The target is a Tat pathway signal sequence domain protein from Brachybacterium.

Target sequence: MSSTARSVTTRRSMMKGMAWAAPAMTMAVAAPALAASPPIDPPPVMAVLNTNASCKVTGGIHKYRLVFTFTNSGSDAMVKMSSVSVTPNSGSPVTFPVSDEAPFSLPAGGEEVVTYESDKAGNMANGTAVATFEYKDATGVVQAVTQEFAVPSLPPCKN

Starting minibinder: QSAERRLRFLYRVVRRLKRANDRVEYRQMAEVFVPYARRLAREQPDDPRLRAAIDEFLAELSS

Backbone model:
Amino acid sequence: MSSTARSVTTRRSMMKGMAWAAPAMTMAVAAPALAASPPIDPPPVMAVLNTNASCKVTGGIHKYRLVFTFTNSGSDAMVKMSSVSVTPNSGSPVTFPVSDEAPFSLPAGGEEVVTYESDKAGNMANGTAVATFEYKDATGVVQAVTQEFAVPSLPPCKN
Amino acid sequence: QSAERRLRFLYRVVRRLKRANDRVEYRQMAEVFVPYARRLAREQPDDPRLRAAIDEFLAELSS
Repeated sequence: MSSTARSVTTRRSMMKGMAWAAPAMTMAVAAPALAASPPIDPPPVMAVLNTNASCKVTGGIHKYRLVFTFTNSGSDAMVKMSSVSVTPNSGSPVTFPVSDEAPFSLPAGGEEVVTYESDKAGNMANGTAVATFEYKDATGVVQAVTQEFAVPSLPPCKN
Repeated sequence: QSAERRLRFLYRVVRRLKRANDRVEYRQMAEVFVPYARRLAREQPDDPRLRAAIDEFLAELSS
């Protein structure tokens, strides 16, 4: 509907232009009502939560430590994690201080494993993680993807 | 055939997760892969090679 092509102050405007609206990745959840929705291709850059590598930091300040694997089925890209939060099944969302994370390279057909730790978490119970990341290829156009992940009861991190 | 290349890449990832017995990760990727594969089969009814590949992929994942 808006005809103005991204000429305004563009903070986060790229997220609005994406084929993947914020809930697009949750369409992989089997929801029969979504069968009538227009088809949505998965984004070329996707993340998987590595629950076997993820853990909860204990013994001091309690934090989630989440390990993600990013995969790229498209062209060479740069990727930046823009936000991560975990909402325990019973409790308030816990944020992750990812704003200072540097972008990383993700070649076509490549994979990259990245670890993020949350802010102090009073409750490290199982719940739902929501991550938003951005990627761009050689065209320089930033694409945004939001994915949800089930977070199981995680083991204490090994030391 | 860009869509087919992407499908085969995603299948390799899903298969690797299944063989590694990474059940949570497998579910995450399979929930993306399976609907995508089925949609491609529906949208290209006159591509028997792609349809056969998709059937094989889905059969292997269900085993």

None of these binders has been made or assayed; all structures and outcomes are computed predictions.

Q: How does R6K/E25R/Q28F, spanning helices 1 and 2, compare with the starting binder?

A: It ranks far lower. In the starting binder, R6 hydrogen-bonds to target S73 and the backbone of P42 and P43, E25 to target T51, and Q28 to the backbone of target L49. The model cannot place the new design reliably, and no single replacement can be blamed. The starting binder remains the parent, the best design so far, on which the next is built.

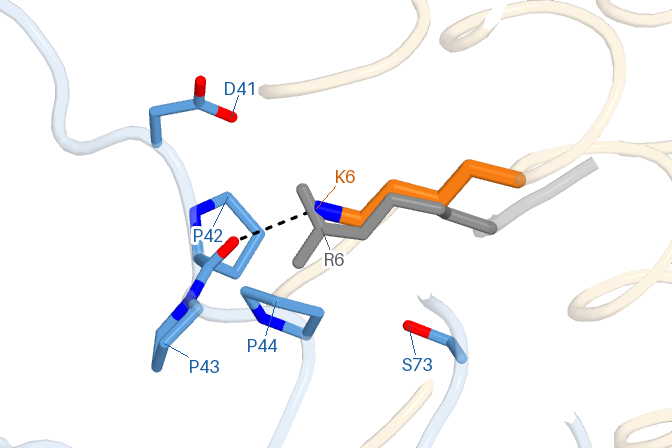
R6K beside target P42, P43 and S73, with the old side chain in gray, the new one in orange and target residues in blue. Here and below, any dashes link polar atoms that lie close in one sampled model; the text counts only contacts that most of the models share.

Q: What does E31G, in helix 2, do?

A: It is computed to be favorable and is carried forward. Neither the glutamate nor the glycine keeps up a contact with the target, so the contacts do not explain the gain.

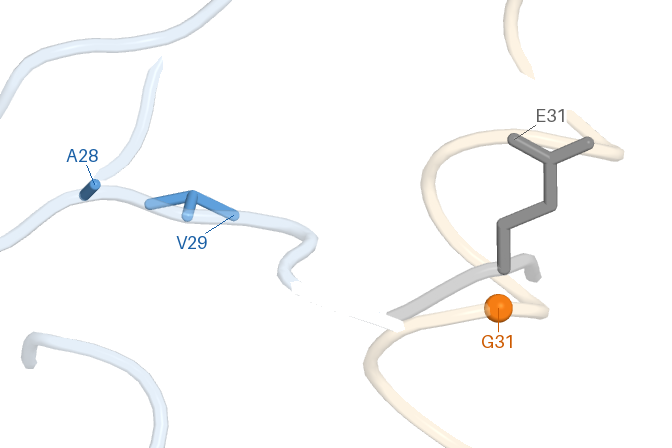
E31G, with target A28 and V29.

Q: How does E25A, also in helix 2, fare?

A: The modelled interface improves, and A25 joins the parent. The glutamate lies against target V48, L49 and T51 and hydrogen-bonds to T51, whereas alanine only grazes V48 and L49. Binder D22, in the adjoining loop, now bonds to the side chain and backbone of T51 instead of target N52, and the backbone of binder A20 takes up N52. A small side chain may let the loop settle in while keeping a charge away from a hydrophobic stretch of strand.

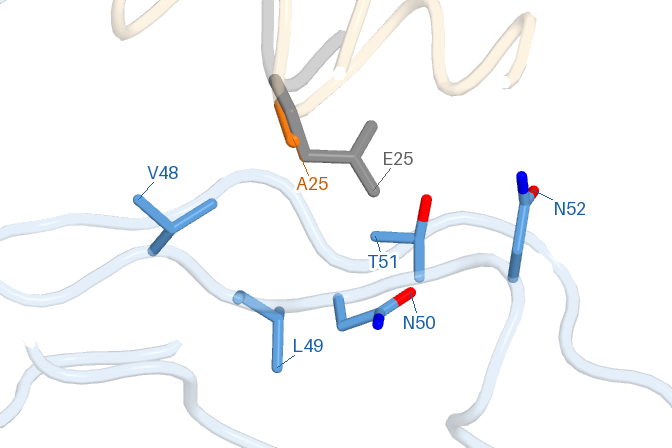
E25A alongside target V48 through N52.

Q: What is the effect of F9T/V32I/R51Q, with one replacement in each helix?

A: The combination is predicted to be beneficial, and all three are kept. Binder F9 covers target T71, N72, S73 and G109, while the smaller threonine reaches only S73. I32 retains the valine's contact with target P42 but not with M46, which binder F33 now meets. Binder position 51 has no lasting contact either way. New hydrogen bonds link binder R12 to the backbone of target G109, and the backbone of binder N21 to target N52. The credit cannot be divided among the three.

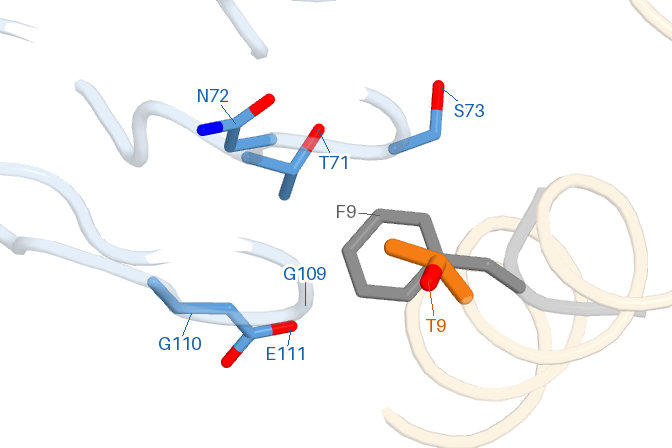
F9T near target T71, N72, S73 and G109.

Q: Where does R6K/A20L/Y36F, in helices 1 and 2, rank?

A: It ranks lower than the parent and is dropped. K6 preserves the hydrogen bond to the backbone of target P42 but loses the one to target S73. L20 still bonds to target N52 through its backbone, and F36 rests on target D41 and P42 as the tyrosine does. Arginine's broad, forked tip may span P42 and S73 better than lysine's amine, though the other replacements could contribute.

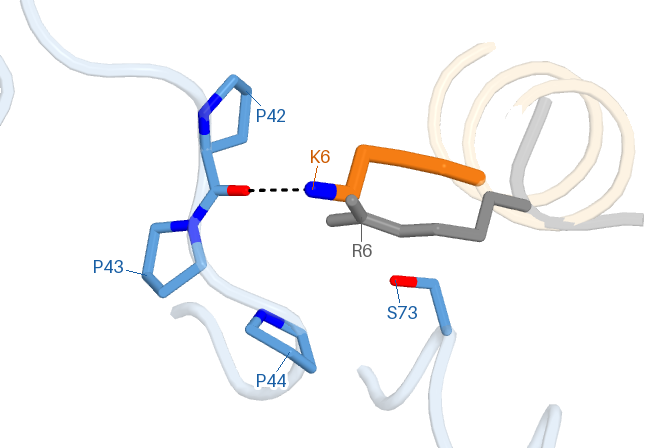
R6K with target P42, P43, P44 and S73.

Q: What follows from R12K/D22P/I32A, which alters the first two helices and the loop between them?

A: This design is much less likely to bind, by the model, and the parent stands. In the parent, R12 bonds to the backbone of target G109, D22 bonds to target T51 and N52, and I32 leans on target P42. No dependable pose emerges for the variant. Proline has neither a carboxylate nor a backbone NH, so a disrupted loop is a plausible cause, although it is not isolated here.

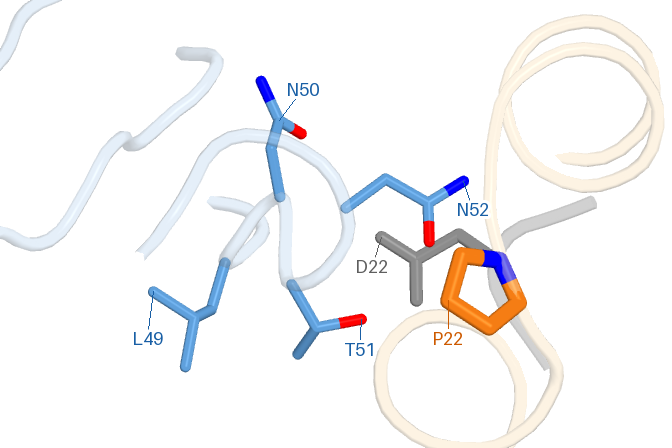
D22P next to target L49 through N52.

Q: How does the binder respond to F57V, in helix 3?

A: The replacement is computed to be unfavorable and is not kept. Neither residue engages the target. Elsewhere, binder N21 loses its bond to target N52 and binder F33 leaves target M46, despite gains that include a salt bridge from binder R12 to target E111. The effect seems indirect; perhaps the larger ring supports the helical bundle.

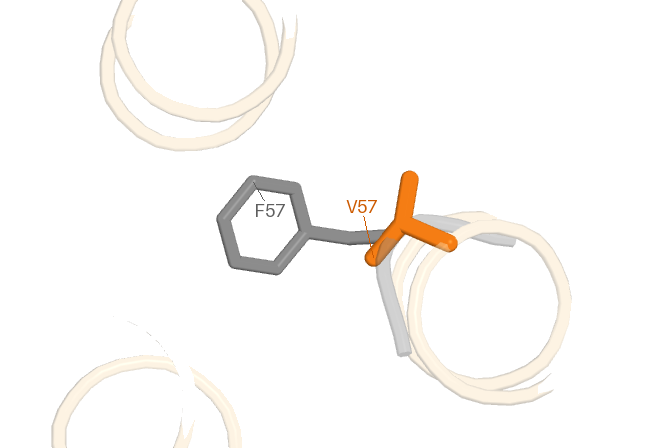
F57V, with no target residue near enough to draw.

Q: What happens with M29N, in helix 2?

A: It is predicted to be neutral, so the parent keeps methionine. M29 contacts target M46 and V48, and the shorter, polar asparagine only V48. Binder V13 gains V48, and binder I32 replaces F33 against M46, so neighbors may compensate on this hydrophobic patch.

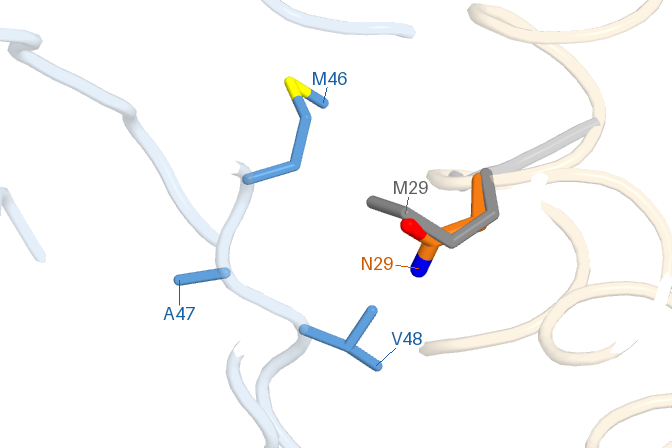
M29N facing target M46, A47 and V48.

Q: How does R12H, in helix 1, compare with the parent?

A: The modelled interface deteriorates, and arginine stays. R12 donates a hydrogen bond to the backbone of target G109, while histidine makes no sustained contact, probably because it is too short. The binder's loop also gives up the N21 bond to target N52 and the packing of D22 against target T51.

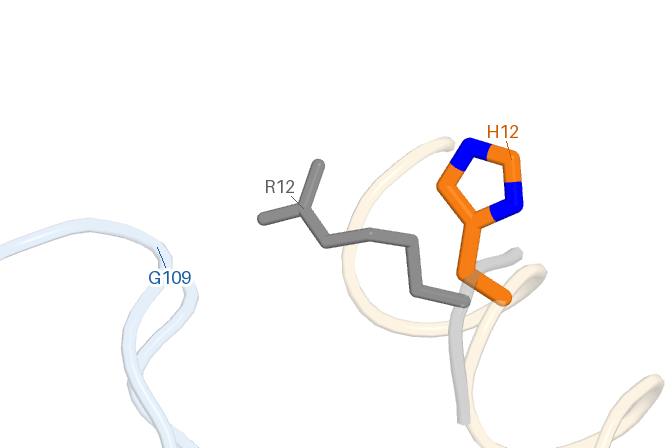
R12H and target G109.

Q: What does the model make of L17V/A25I/F33W, in helices 1 and 2?

A: It predicts a strongly deleterious effect, and the design is discarded. V17 loses the leucine's contact with target V48, I25 presses on target V48 and N50, and W33 meets target P42 rather than M46. The binder shifts, breaking the bonds from its A20 to target N52 and from its D22 to the backbone of target T51. Bulk at position 25 may lever the loop away, but the three effects cannot be separated.

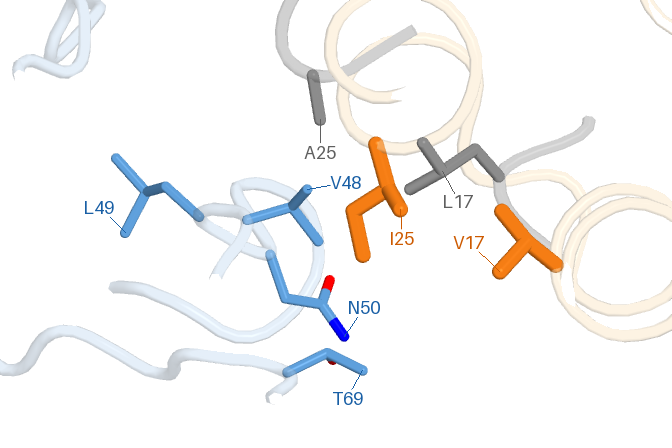
A25I and L17V with target V48, L49, N50 and T69.

Q: What is the result of N21G, in the loop after helix 1?

A: It ranks about level with the parent and is not adopted. The backbone of N21 hydrogen-bonds to target N52, which glycine merely brushes. That particular bond appears dispensable.

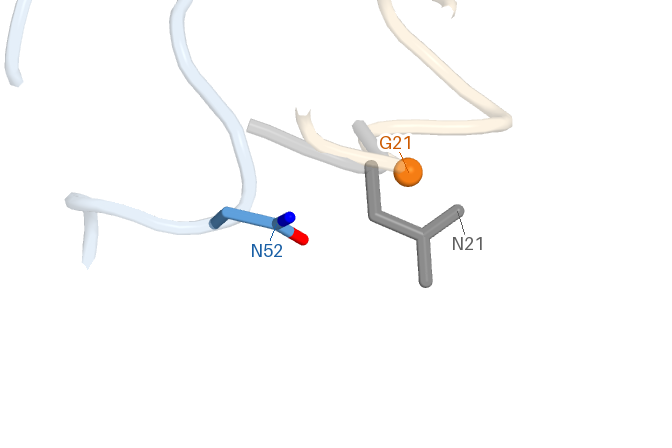
N21G beside target N52.

Q: How does R5A/T9M/M29N, in helices 1 and 2, perform?

A: It is more likely to bind, by the model, and becomes the parent. M9 extends across target T71, S73 and G109, where threonine meets only S73. A5 skims S73, R5 having no stable contact, and N29 again holds target V48 without M46. Binder R6 and L10 gain packing against target P42, although R6 loses its hydrogen bond to S73. Since M29N alone is neutral, the gain plausibly comes from the long, flexible methionine at position 9, from R5A or from the combination.

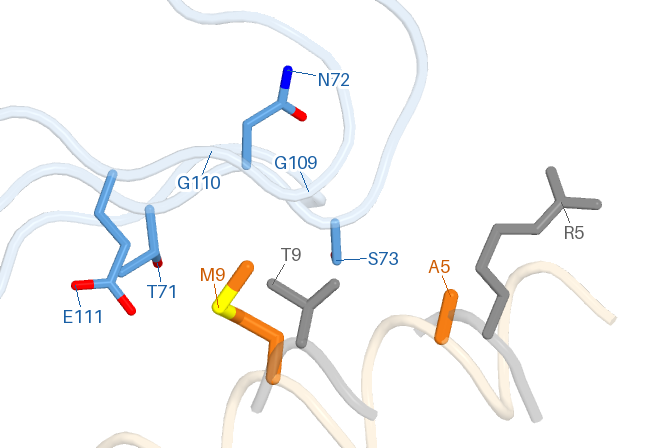
T9M and R5A near target T71, S73 and G109.

Q: What comes of Y11L/R12K/N21G, in helix 1 and the loop?

A: It is computed to be highly unfavorable, leaving the parent in place. In this parent neither Y11 nor R12 holds a target contact; L11 adds none, and K12 only grazes target G109 and E111. Position 21 touches target N52 lightly either way. Binder L10 and I32 lose target P42 as binder F33 moves onto it, but these modest changes hardly explain so large a drop.

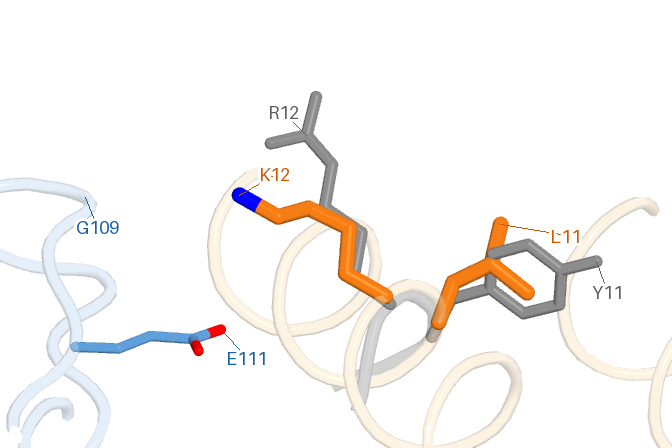
R12K and Y11L with target G109 and E111.

Q: Where does V14L, in helix 1, leave the design?

A: It ranks lower, so valine is retained. Neither side chain contacts the target consistently. Binder F33 displaces I32 from target P42 and M46, and binder V24 loses target A150. The larger leucine may alter how the helices fit together.

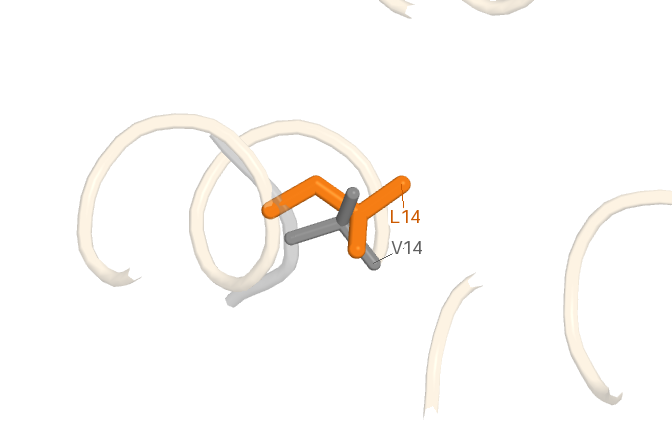
V14L, with the old binder overlaid on the new pose and no target residue close enough to show.

Q: What does the charge reversal R38E, in helix 2, do?

A: The ranking is essentially unchanged, and the parent keeps R38. Neither residue has a persistent partner on the target, which probably explains why either charge is tolerated.

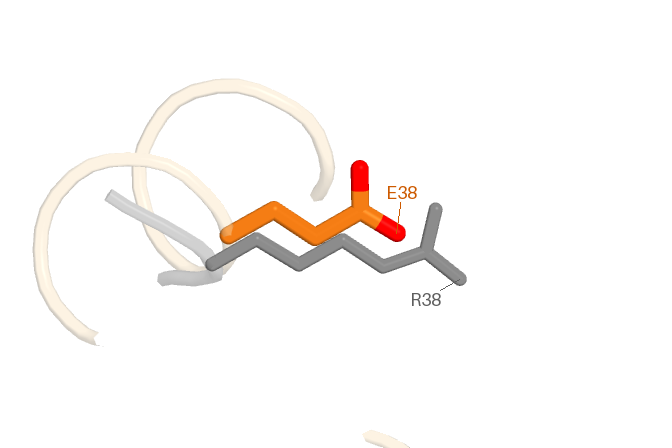
R38E, with no target residue within drawing range.

Q: How does L17Y/N21T/A25L, in and around the loop, fare?

A: By the model it is far less likely to bind, and it is set aside. The parent's L17 rests on target V48, while its N21 and A25 make only glancing contact, with target N52 and with L49 and T51 respectively. The variant's position on the target is too uncertain to read. Larger side chains at 17 and 25 may crowd the strand.

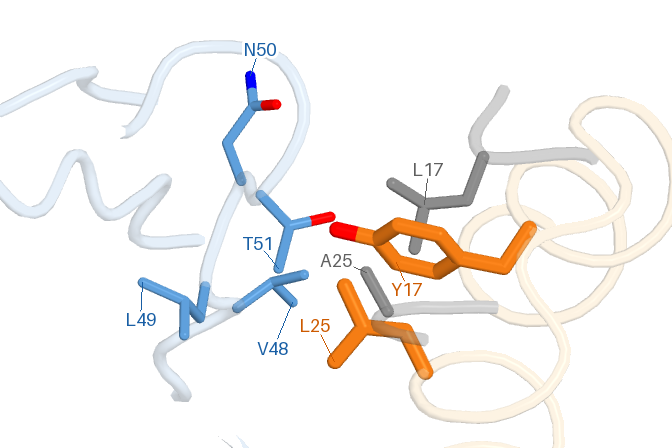
L17Y and A25L along target V48 through T51.

Q: What is predicted for L10F/A25H/R39K, in helices 1 and 2?

A: The modelled interface deteriorates sharply, and none of the three is kept. F10 adds target M46 to the leucine's contact with P42, and K39 preserves the salt bridge to target D41. H25 reaches further than alanine, lying against target L49 and A150 and bonding to the A150 backbone. However, binder A20 loses its bond to target N52, and binder R6 and V13 lose packing on target P42 and V48. The larger residues may make local contacts at the expense of the overall fit.

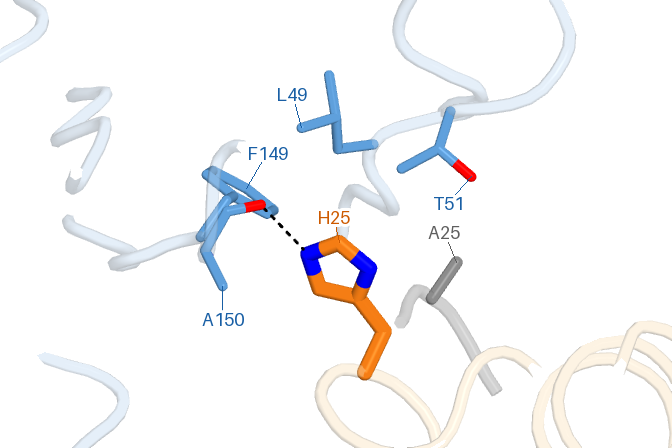
A25H among target L49, T51, F149 and A150.

Q: How does the loop replacement D22S compare with the parent?

A: It is predicted to be strongly deleterious, and aspartate stays. D22 hydrogen-bonds to the side chain of target T51 and the backbone of T51 and N52, nestling against both. Serine bonds only through its own backbone to N52. The whole binder shifts, and its R6 loses contacts with target P42 and S73. The carboxylate, a good hydrogen-bond acceptor with more reach than a serine hydroxyl, appears to anchor the pose.

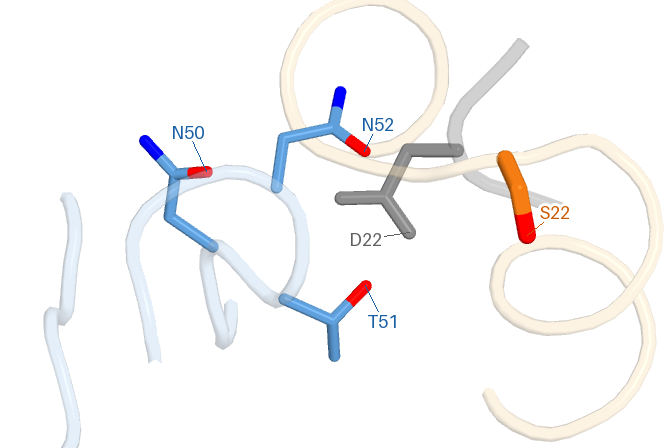
D22S with target N50, T51 and N52.

The best design overall carries R5A/F9M/E25A/M29N/E31G/V32I/R51Q and ranks far higher than the starting binder, with a confidently predicted interface.

Final sequence: QSAEARLRMLYRVVRRLKRANDRVAYRQNAGIFVPYARRLAREQPDDPRLQAAIDEFLAELSS

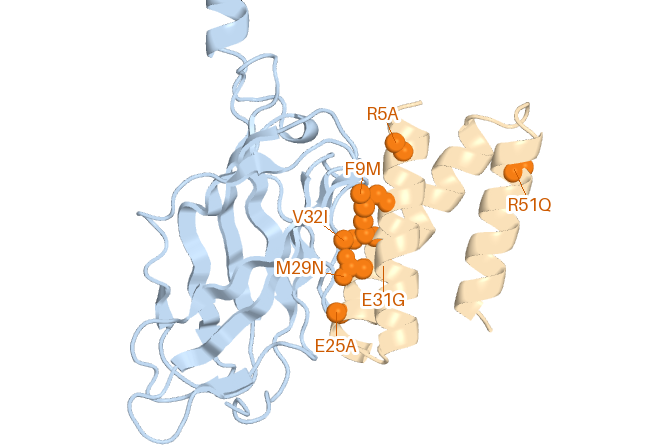
The final complex, with the target in pale blue, the binder in pale orange and side chains that differ from the start as orange spheres.

Against this target, the predictions favor a loop fastened to target T51 and N52 by an aspartate at binder position 22, helped by the backbone of position 20. They also favor a small residue at binder position 25. Alanine improves on glutamate there, and every design with arginine, isoleucine, leucine or histidine ranks far lower, though always with other replacements present.

The favored packing is largely hydrophobic: binder V13 and L17 on target V48, L10 on target P42, I32 on target V29, P42 and M46, and V24 on target T51, A150 and P152. Methionine at binder position 9 covers target T71, S73 and G109, although its benefit is not isolated, and binder position 29 accepts methionine or asparagine. Polar residues complete the modelled interface. Binder R6 and Q28 bond to the backbone of target P42 and E148, binder Y36 lies on target D41 and P42, and binder R16 and R39 offer positive charges to target E111 and D41.

The predictions argue against shortening binder D22, adding bulk at position 25, or assuming that a residue without target contacts is free to change, since V14L and F57V each rank lower on their own.